Q: What is the starting design, and how does it sit on its target?

A: It is a nanobody against a DUF6455 domain-containing protein from Rhodobacterales.

Target: MDGSPDRLGDLSRHFWLARSVARVMGLNLSECIARGKLTEDQYARMITRCRAGGCAVMCEAWLATQTSRCDKAPSHCAIAEDLNRLAK

Starting binder: QVQLVESGGGLVQAGGSLRLSCAASGSLYPIALTGWYRQAPGKQRELVAVIFRSGVTLYADSVEGRSTISSDNAKNTVYLQLSSLKPEDTAVYYCNALVYVRGRPRIFPQYWGQGTQVTVSS

Predicted complex (target, then binder):
Amino acid sequence: MDGSPDRLGDLSRHFWLARSVARVMGLNLSECIARGKLTEDQYARMITRCRAGGCAVMCEAWLATQTSRCDKAPSHCAIAEDLNRLAK
Amino acid sequence: QVQLVESGGGLVQAGGSLRLSCAASGSLYPIALTGWYRQAPGKQRELVAVIFRSGVTLYADSVEGRSTISSDNAKNTVYLQLSSLKPEDTAVYYCNALVYVRGRPRIFPQYWGQGTQVTVSS
Repeated sequence: MDGSPDRLGDLSRHFWLARSVARVMGLNLSECIARGKLTEDQYARMITRCRAGGCAVMCEAWLATQTSRCDKAPSHCAIAEDLNRLAK
Repeated sequence: QVQLVESGGGLVQAGGSLRLSCAASGSLYPIALTGWYRQAPGKQRELVAVIFRSGVTLYADSVEGRSTISSDNAKNTVYLQLSSLKPEDTAVYYCNALVYVRGRPRIFPQYWGQGTQVTVSS
């Protein structure tokens, strides 16, 4: 139950969350890198921001309810601006 | 097909260091990123560190400051240097490679190594 409130979220969990939210939006982040829309450095910073966002449980719950493509990132998402930019 | 072979595991005393290696062979396509995972008994497998082709890296908090992931592209090998080892670092360590396959559509298959055991005694 107790954990440091200042620690970044789990790397594995957030790597998966970021990719999963992107997938619901019809995005493949690896493809975005291959096409030059996203640099590897930008991607690493997105993952760190996702880990700092404090929204993992809400994000997992949101993902569990998605049945179709979303045009925009959910409002709880710490990387929403980045994902919405890539979706354009 | 890509084959990944981990090595460098073993028994080490707390406070010690190990360098794990992940040698890749057989790939016709570039490796987009390589990750080191670990799985302790009774725990879920967790991502420990990632390195991209460019050398950009990410680390789990549990190993930040105590680990370095690096690559030797000439040898197709990725290393994980672990230092200040703790009994909690005891796990099987696996490498994973995400490969970029050109085509329509582009695909990104993943490959896993067999794992190497790291045991840290007090």

Numbering runs sequentially along each chain, without an antibody scheme. All structures and outcomes here come from comparing computed predictions, and none is measured.

The site is mostly helical. The binder's framework Leu47 and CDR2 Val50 and Leu58 cover the target's Phe15. Also in CDR2, Phe52 rests against target Glu40 and Tyr43, and Ser54 hydrogen-bonds to Glu40. Framework Asp61 pairs with target Arg51, while CDR3 lies over target Ser30, Glu31 and Ala34.

Q: Would Y100K, G103D and R106G leave the binder binding any differently from the starting design?

A: Yes, more weakly, by prediction. In CDR3, Tyr100 rests on target Ala34, Arg106 forms a salt bridge with target Glu31, and Gly103 has no stable partner. Losing those contacts may matter, but the variant cannot be placed reliably, so the cause is uncertain.

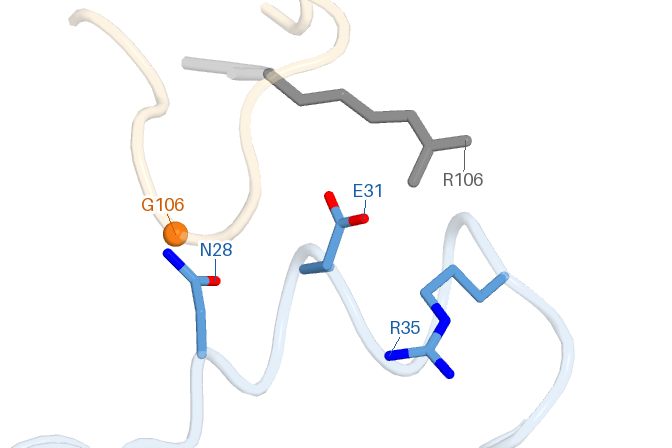
R106G is laid onto the earlier pose near target Asn28, Glu31 and Arg35, with the old side chain gray, the new one orange and target residues blue. These views use one predicted model apiece and draw its polar contacts as dashes; the discussion ignores those that don't recur across predictions.

Q: Does a variant with F52R, S54L, L58H and R106N lose affinity?

A: Yes, predicted affinity falls sharply, and no dependable pose emerges. Phe52 and Leu58, which covers target Leu11, Phe15, Ala44 and Ile47, become polar, while the side chains bonding to target Glu40 and Glu31 are replaced. Lost hydrophobic packing is plausible, though no substitution is isolated.

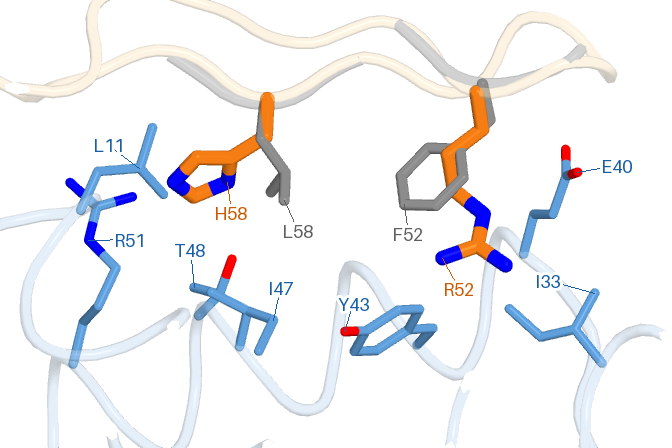
L58H and F52R are laid onto the earlier pose near target Leu11, Glu40, Tyr43 and Ile47.

Q: Is the version with L58P, R106A and F108Y a better binder than the running best?

A: No, it is predicted to be far poorer, with its placement unresolved. Proline could distort the CDR2 strand as well as remove leucine's packing. Arg106's salt bridge also goes, and the CDR3 ring against target Ser30 and Glu31 gains a hydroxyl, so the blame cannot be assigned.

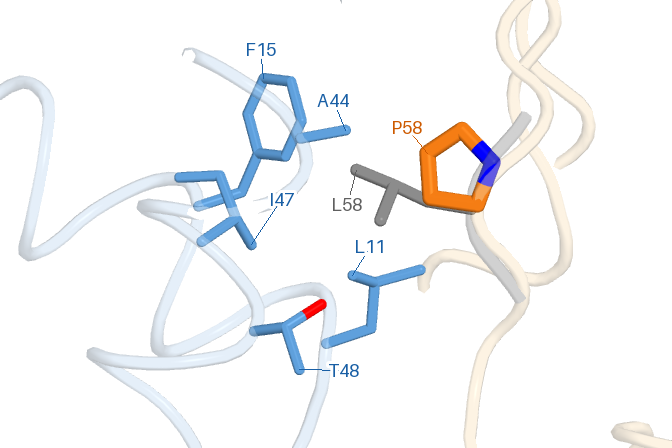
L58P is laid onto the earlier pose near target Leu11, Phe15, Ala44 and Ile47.

Q: If V56T, Y100K, R106G and P109E were made, would binding suffer?

A: Yes, modelled binding suffers badly. In CDR2, Val56 lies against target Glu40 and Asp41, while Pro109 in CDR3 has no regular contact. As in the first round, Tyr100 and Arg106 are both replaced, a possible shared cause, but there is no trustworthy pose to inspect.

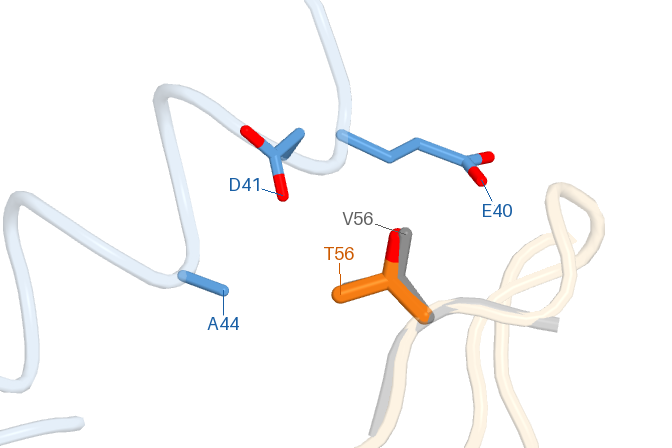
V56T is laid onto the earlier pose near target Glu40, Asp41 and Ala44.

Q: Would S54R change how the binder binds?

A: Yes, it is predicted to bind more strongly, and it becomes the running best. Arginine gives up serine's side-chain hydrogen bond to target Glu40, but keeps the backbone bond and lies against that residue. A long, positive side chain probably suits this acidic spot. The binder also gains backbone hydrogen bonds from Arg53 to Glu40 and from Leu47 to target Ser12, and Phe52 reaches target Ile33.

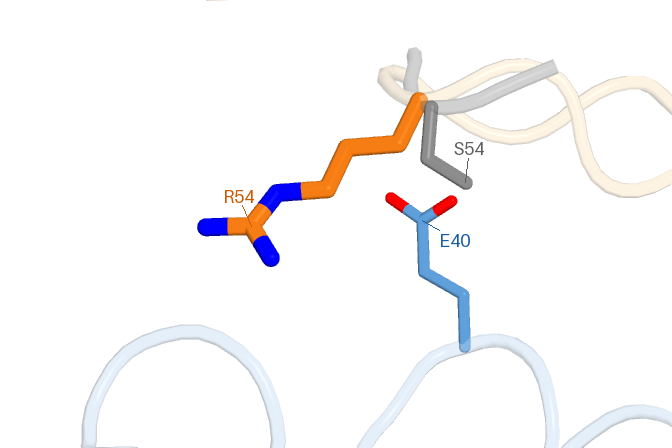
S54R is shown beside target Glu40.

Q: Does adding Y100R, I107E and Q110E cost affinity?

A: No, it gains predicted affinity, and all three CDR3 substitutions carry forward. Gln110 only grazes target Arg19, whereas Glu110 forms a salt bridge with it. Arg100 loses tyrosine's contact with target Ala34, Glu107 brushes target Asn28, and the binder's Leu33 gains target Phe15. The new charge pair is an appealing explanation, but it is not tested alone.

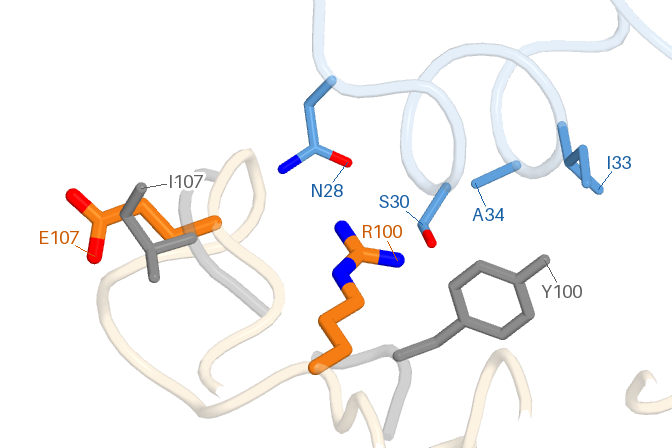
Y100R and I107E are shown near target Asn28, Ser30, Ile33 and Ala34.

Q: Is the E110D version a better binder than the running best?

A: No, it is computed to be much poorer. Aspartate keeps the salt bridge to target Arg19, yet the binder's Arg106 stops packing against target Glu31. The shorter side chain may pull CDR3 out of position, though the contacts hardly explain so large a drop.

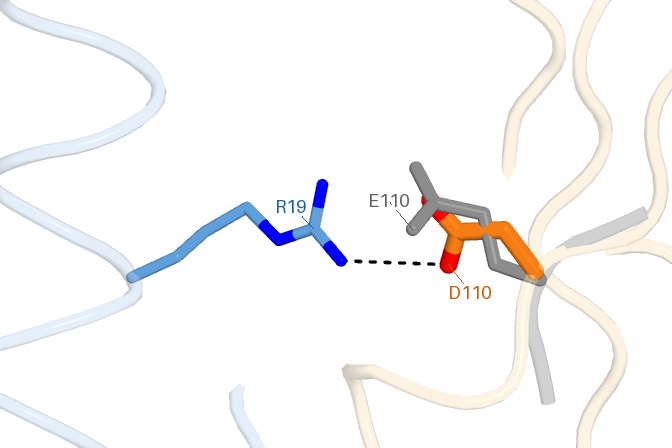
E110D is shown beside target Arg19.

Q: If F52L, R54D and E107D were made, would binding suffer?

A: Yes, severely in the prediction, which finds no convincing pose. Leucine removes the ring lying on target Ile33, Glu40 and Tyr43, and Asp54 would put a negative charge beside Glu40. Either could hurt. Position 107, which only skims target Asn28, seems a less likely cause.

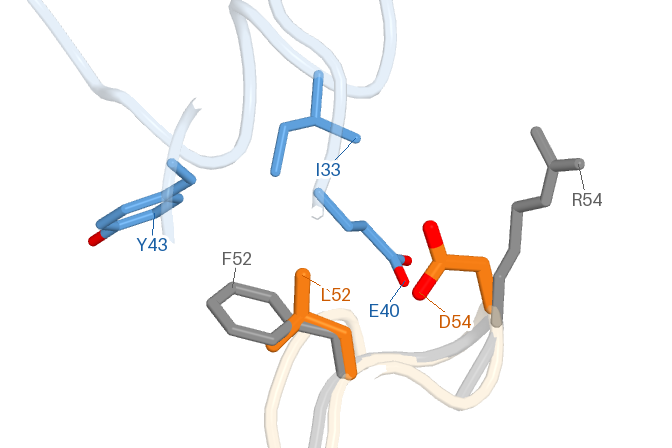
F52L and R54D are laid onto the earlier pose near target Ile33, Glu40 and Tyr43.

Q: Would F52K alone leave the binder binding any differently?

A: Yes, it is expected to bind far more weakly, and its position becomes uncertain. Lysine might seem a match for target Glu40, but phenylalanine also covers target Ile33 and Tyr43. Together with the arginine and leucine variants, this suggests that the site needs a broad aromatic face.

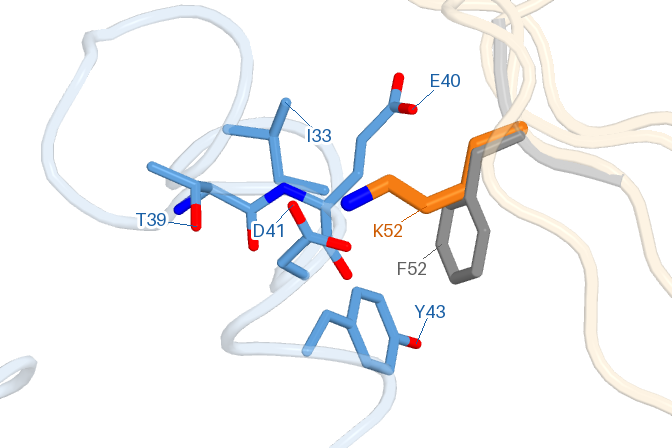
F52K is laid onto the earlier pose near target Ile33, Glu40 and Tyr43.

Q: Does the variant with A32S, R53S, V56T and L98D lose affinity?

A: No, predicted affinity rises, making this the running best. Ser53 adds a side-chain hydrogen bond to target Glu40, and Thr56 trades valine's packing on Glu40 for a hydrogen bond to target Asp41. Small hydroxyl groups plausibly suit these carboxylates. In CDR3, position 98 moves from target Arg19 to Ser30, while Ser32 in CDR1 makes only glancing contacts.

The binder's Phe52 also shifts from target Ile33 to Ala44, and its Arg100 and Phe108 reach target Ala34. The credit belongs to the set, and V56T's earlier showing illustrates how little a group's result says about one member.

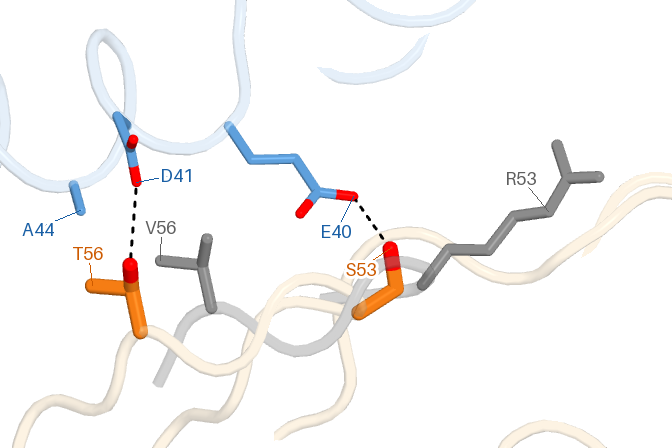
V56T and R53S are shown near target Glu40, Asp41 and Ala44.

Q: Is the version with Y29F, L33Y and R106G a better binder than the running best?

A: No, it is predicted to be poorer. In CDR1, Tyr33 keeps leucine's contact with target Phe15 and hydrogen-bonds to target Arg19, but loses target Tyr43. Position 29 has no stable contact either way. Arg106 by now has none, and glycine there only brushes target Arg23 and Asn28. The binder's Phe52, Arg100 and Phe108 each lose a contact, suggesting a disturbed fit.

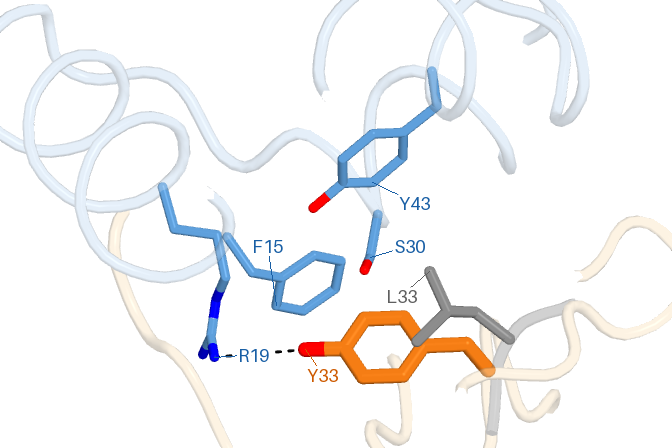
L33Y is shown near target Phe15, Arg19, Ser30 and Tyr43.

Q: If S53D, L58R and D98E were made, would binding suffer?

A: Yes, computed binding suffers greatly. Asp53 replaces serine's side-chain hydrogen bond with a like charge next to target Glu40. Arg58 still touches target Leu11 but swaps Ile47 for Ala44, bringing charge onto a hydrophobic patch. Together these probably outweigh Glu98's new salt bridge to target Arg19 and hydrogen bond to Ser30.

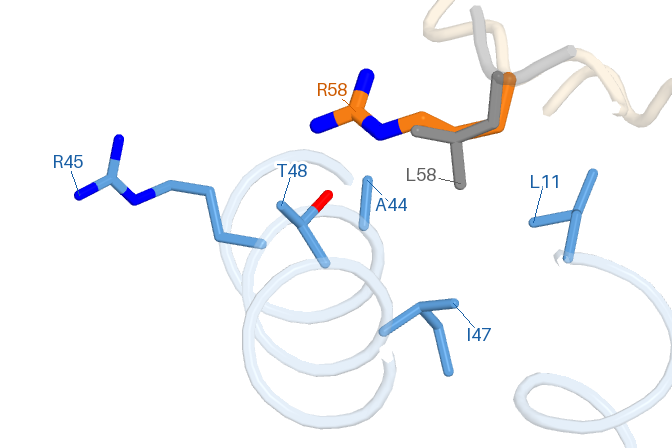
L58R is shown near target Leu11, Ala44 and Ile47.

Q: Would R54Y, F108N and E110M make the binder bind any differently?

A: Yes, much more weakly in the prediction, and the pose moves. Tyr54 keeps arginine's contacts with target Glu40 but lacks its charge. Asn108 hydrogen-bonds to target Asn28 instead of covering Ser30, Glu31 and Ala34. Glu110 has no steady partner in the running best, and methionine only grazes target Trp16 and Arg19. Losing the Phe108 ring is one likely contributor.

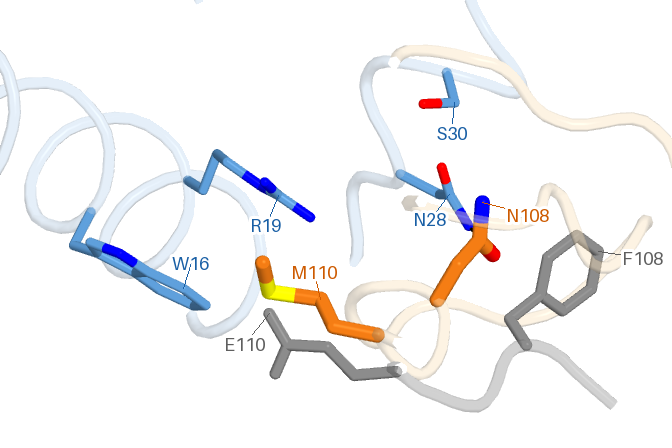
F108N and E110M are shown near target Trp16, Arg19, Asn28 and Ser30, with the old binder laid onto the new pose.

Q: Does L33Y on its own lose affinity?

A: Yes, predicted affinity is lost. Tyrosine again gains a hydrogen bond to target Arg19 while losing Tyr43. The binder shifts, its Phe108 leaves target Ser30 and Glu31, and its Glu46 approaches the like-charged target Asp10. The larger ring seems to displace more than its hydrogen bond repays.

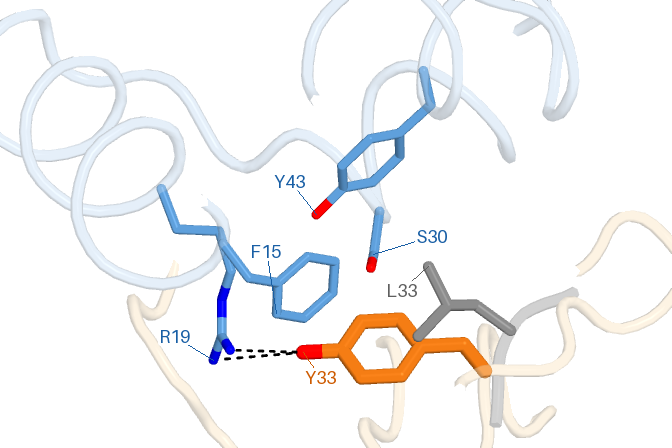
L33Y alone is shown near target Phe15, Arg19, Ser30 and Tyr43.

Q: Is the V101L version a better binder than the running best?

A: No, they are predicted to be on par, and Val101 stays. Neither side chain holds a contact with the target at this CDR3 position. The neighbouring Arg100 leaves target Ala34 with little apparent cost.

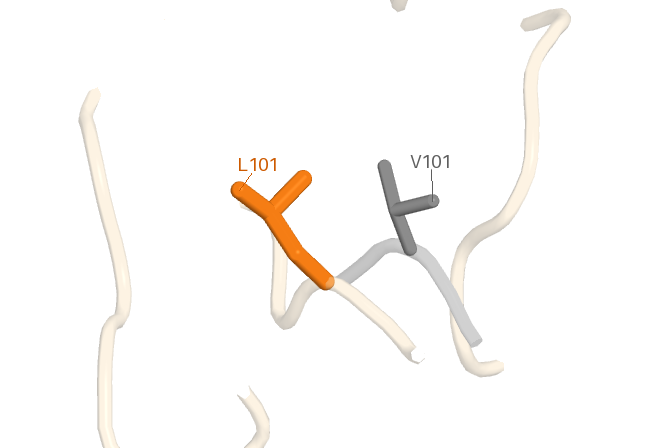
V101L is shown with no target residue close enough to draw.

Q: If R106G alone were made, would binding suffer?

A: Yes, modelled binding suffers. Arg106 has no steady contact to lose, and glycine only skims target Arg35, so the contacts do not explain it. Glycine may loosen CDR3, which would fit the decline of every variant carrying it.

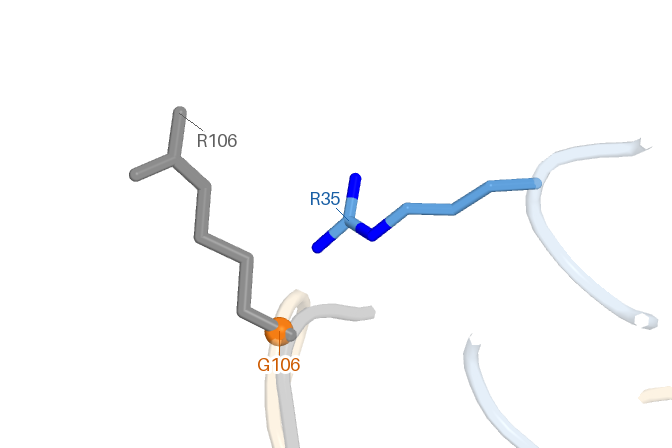
R106G is shown near target Arg35.

Q: Which design comes out best overall?

A: The one from the tenth round, carrying A32S, R53S, S54R, V56T, L98D, Y100R, I107E and Q110E. It is predicted to bind far better than the start, with a confidently modelled interface.

Its sequence: QVQLVESGGGLVQAGGSLRLSCAASGSLYPISLTGWYRQAPGKQRELVAVIFSRGTTLYADSVEGRSTISSDNAKNTVYLQLSSLKPEDTAVYYCNADVRVRGRPREFPEYWGQGTQVTVSS

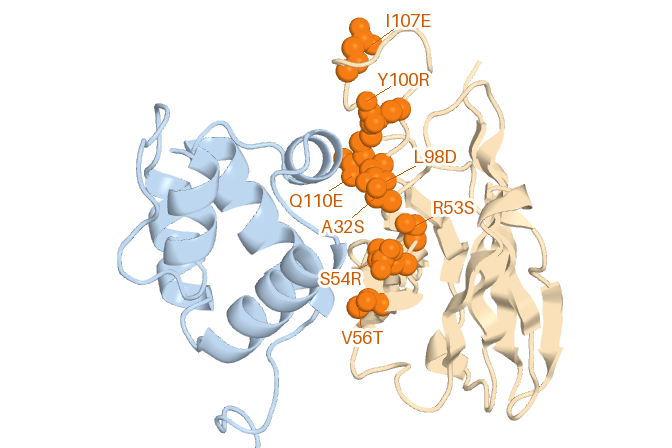
The whole final complex shows the target in pale blue, the binder in pale orange and the side chains that differ from the start as orange spheres.

Q: What does this target want from a binder?

A: The predictions favor a hydrophobic centre with polar edges. The binder's Leu33, Leu47, Leu58 and Ala60 cover the patch formed by target Leu11, Phe15, Tyr43 and Ile47. Aromatic Phe52 lies on target Glu40, Tyr43 and Ala44, and Phe108 on Ser30, Glu31 and Ala34. Around target Glu40 and Asp41, the favored residues are small hydroxyl donors at binder positions 53 and 56 and arginine at 54. Binder Asp61 pairs with target Arg7 and Arg51.

The predictions disfavor lysine at 52, tyrosine at 33, aspartate at 110 and glycine at 106. On weaker evidence from grouped substitutions, they also argue against acids facing Glu40, polar residues or proline at 58, and losing the ring at 108. An extra hydrogen bond or salt bridge does not appear worth disturbing the surrounding packing.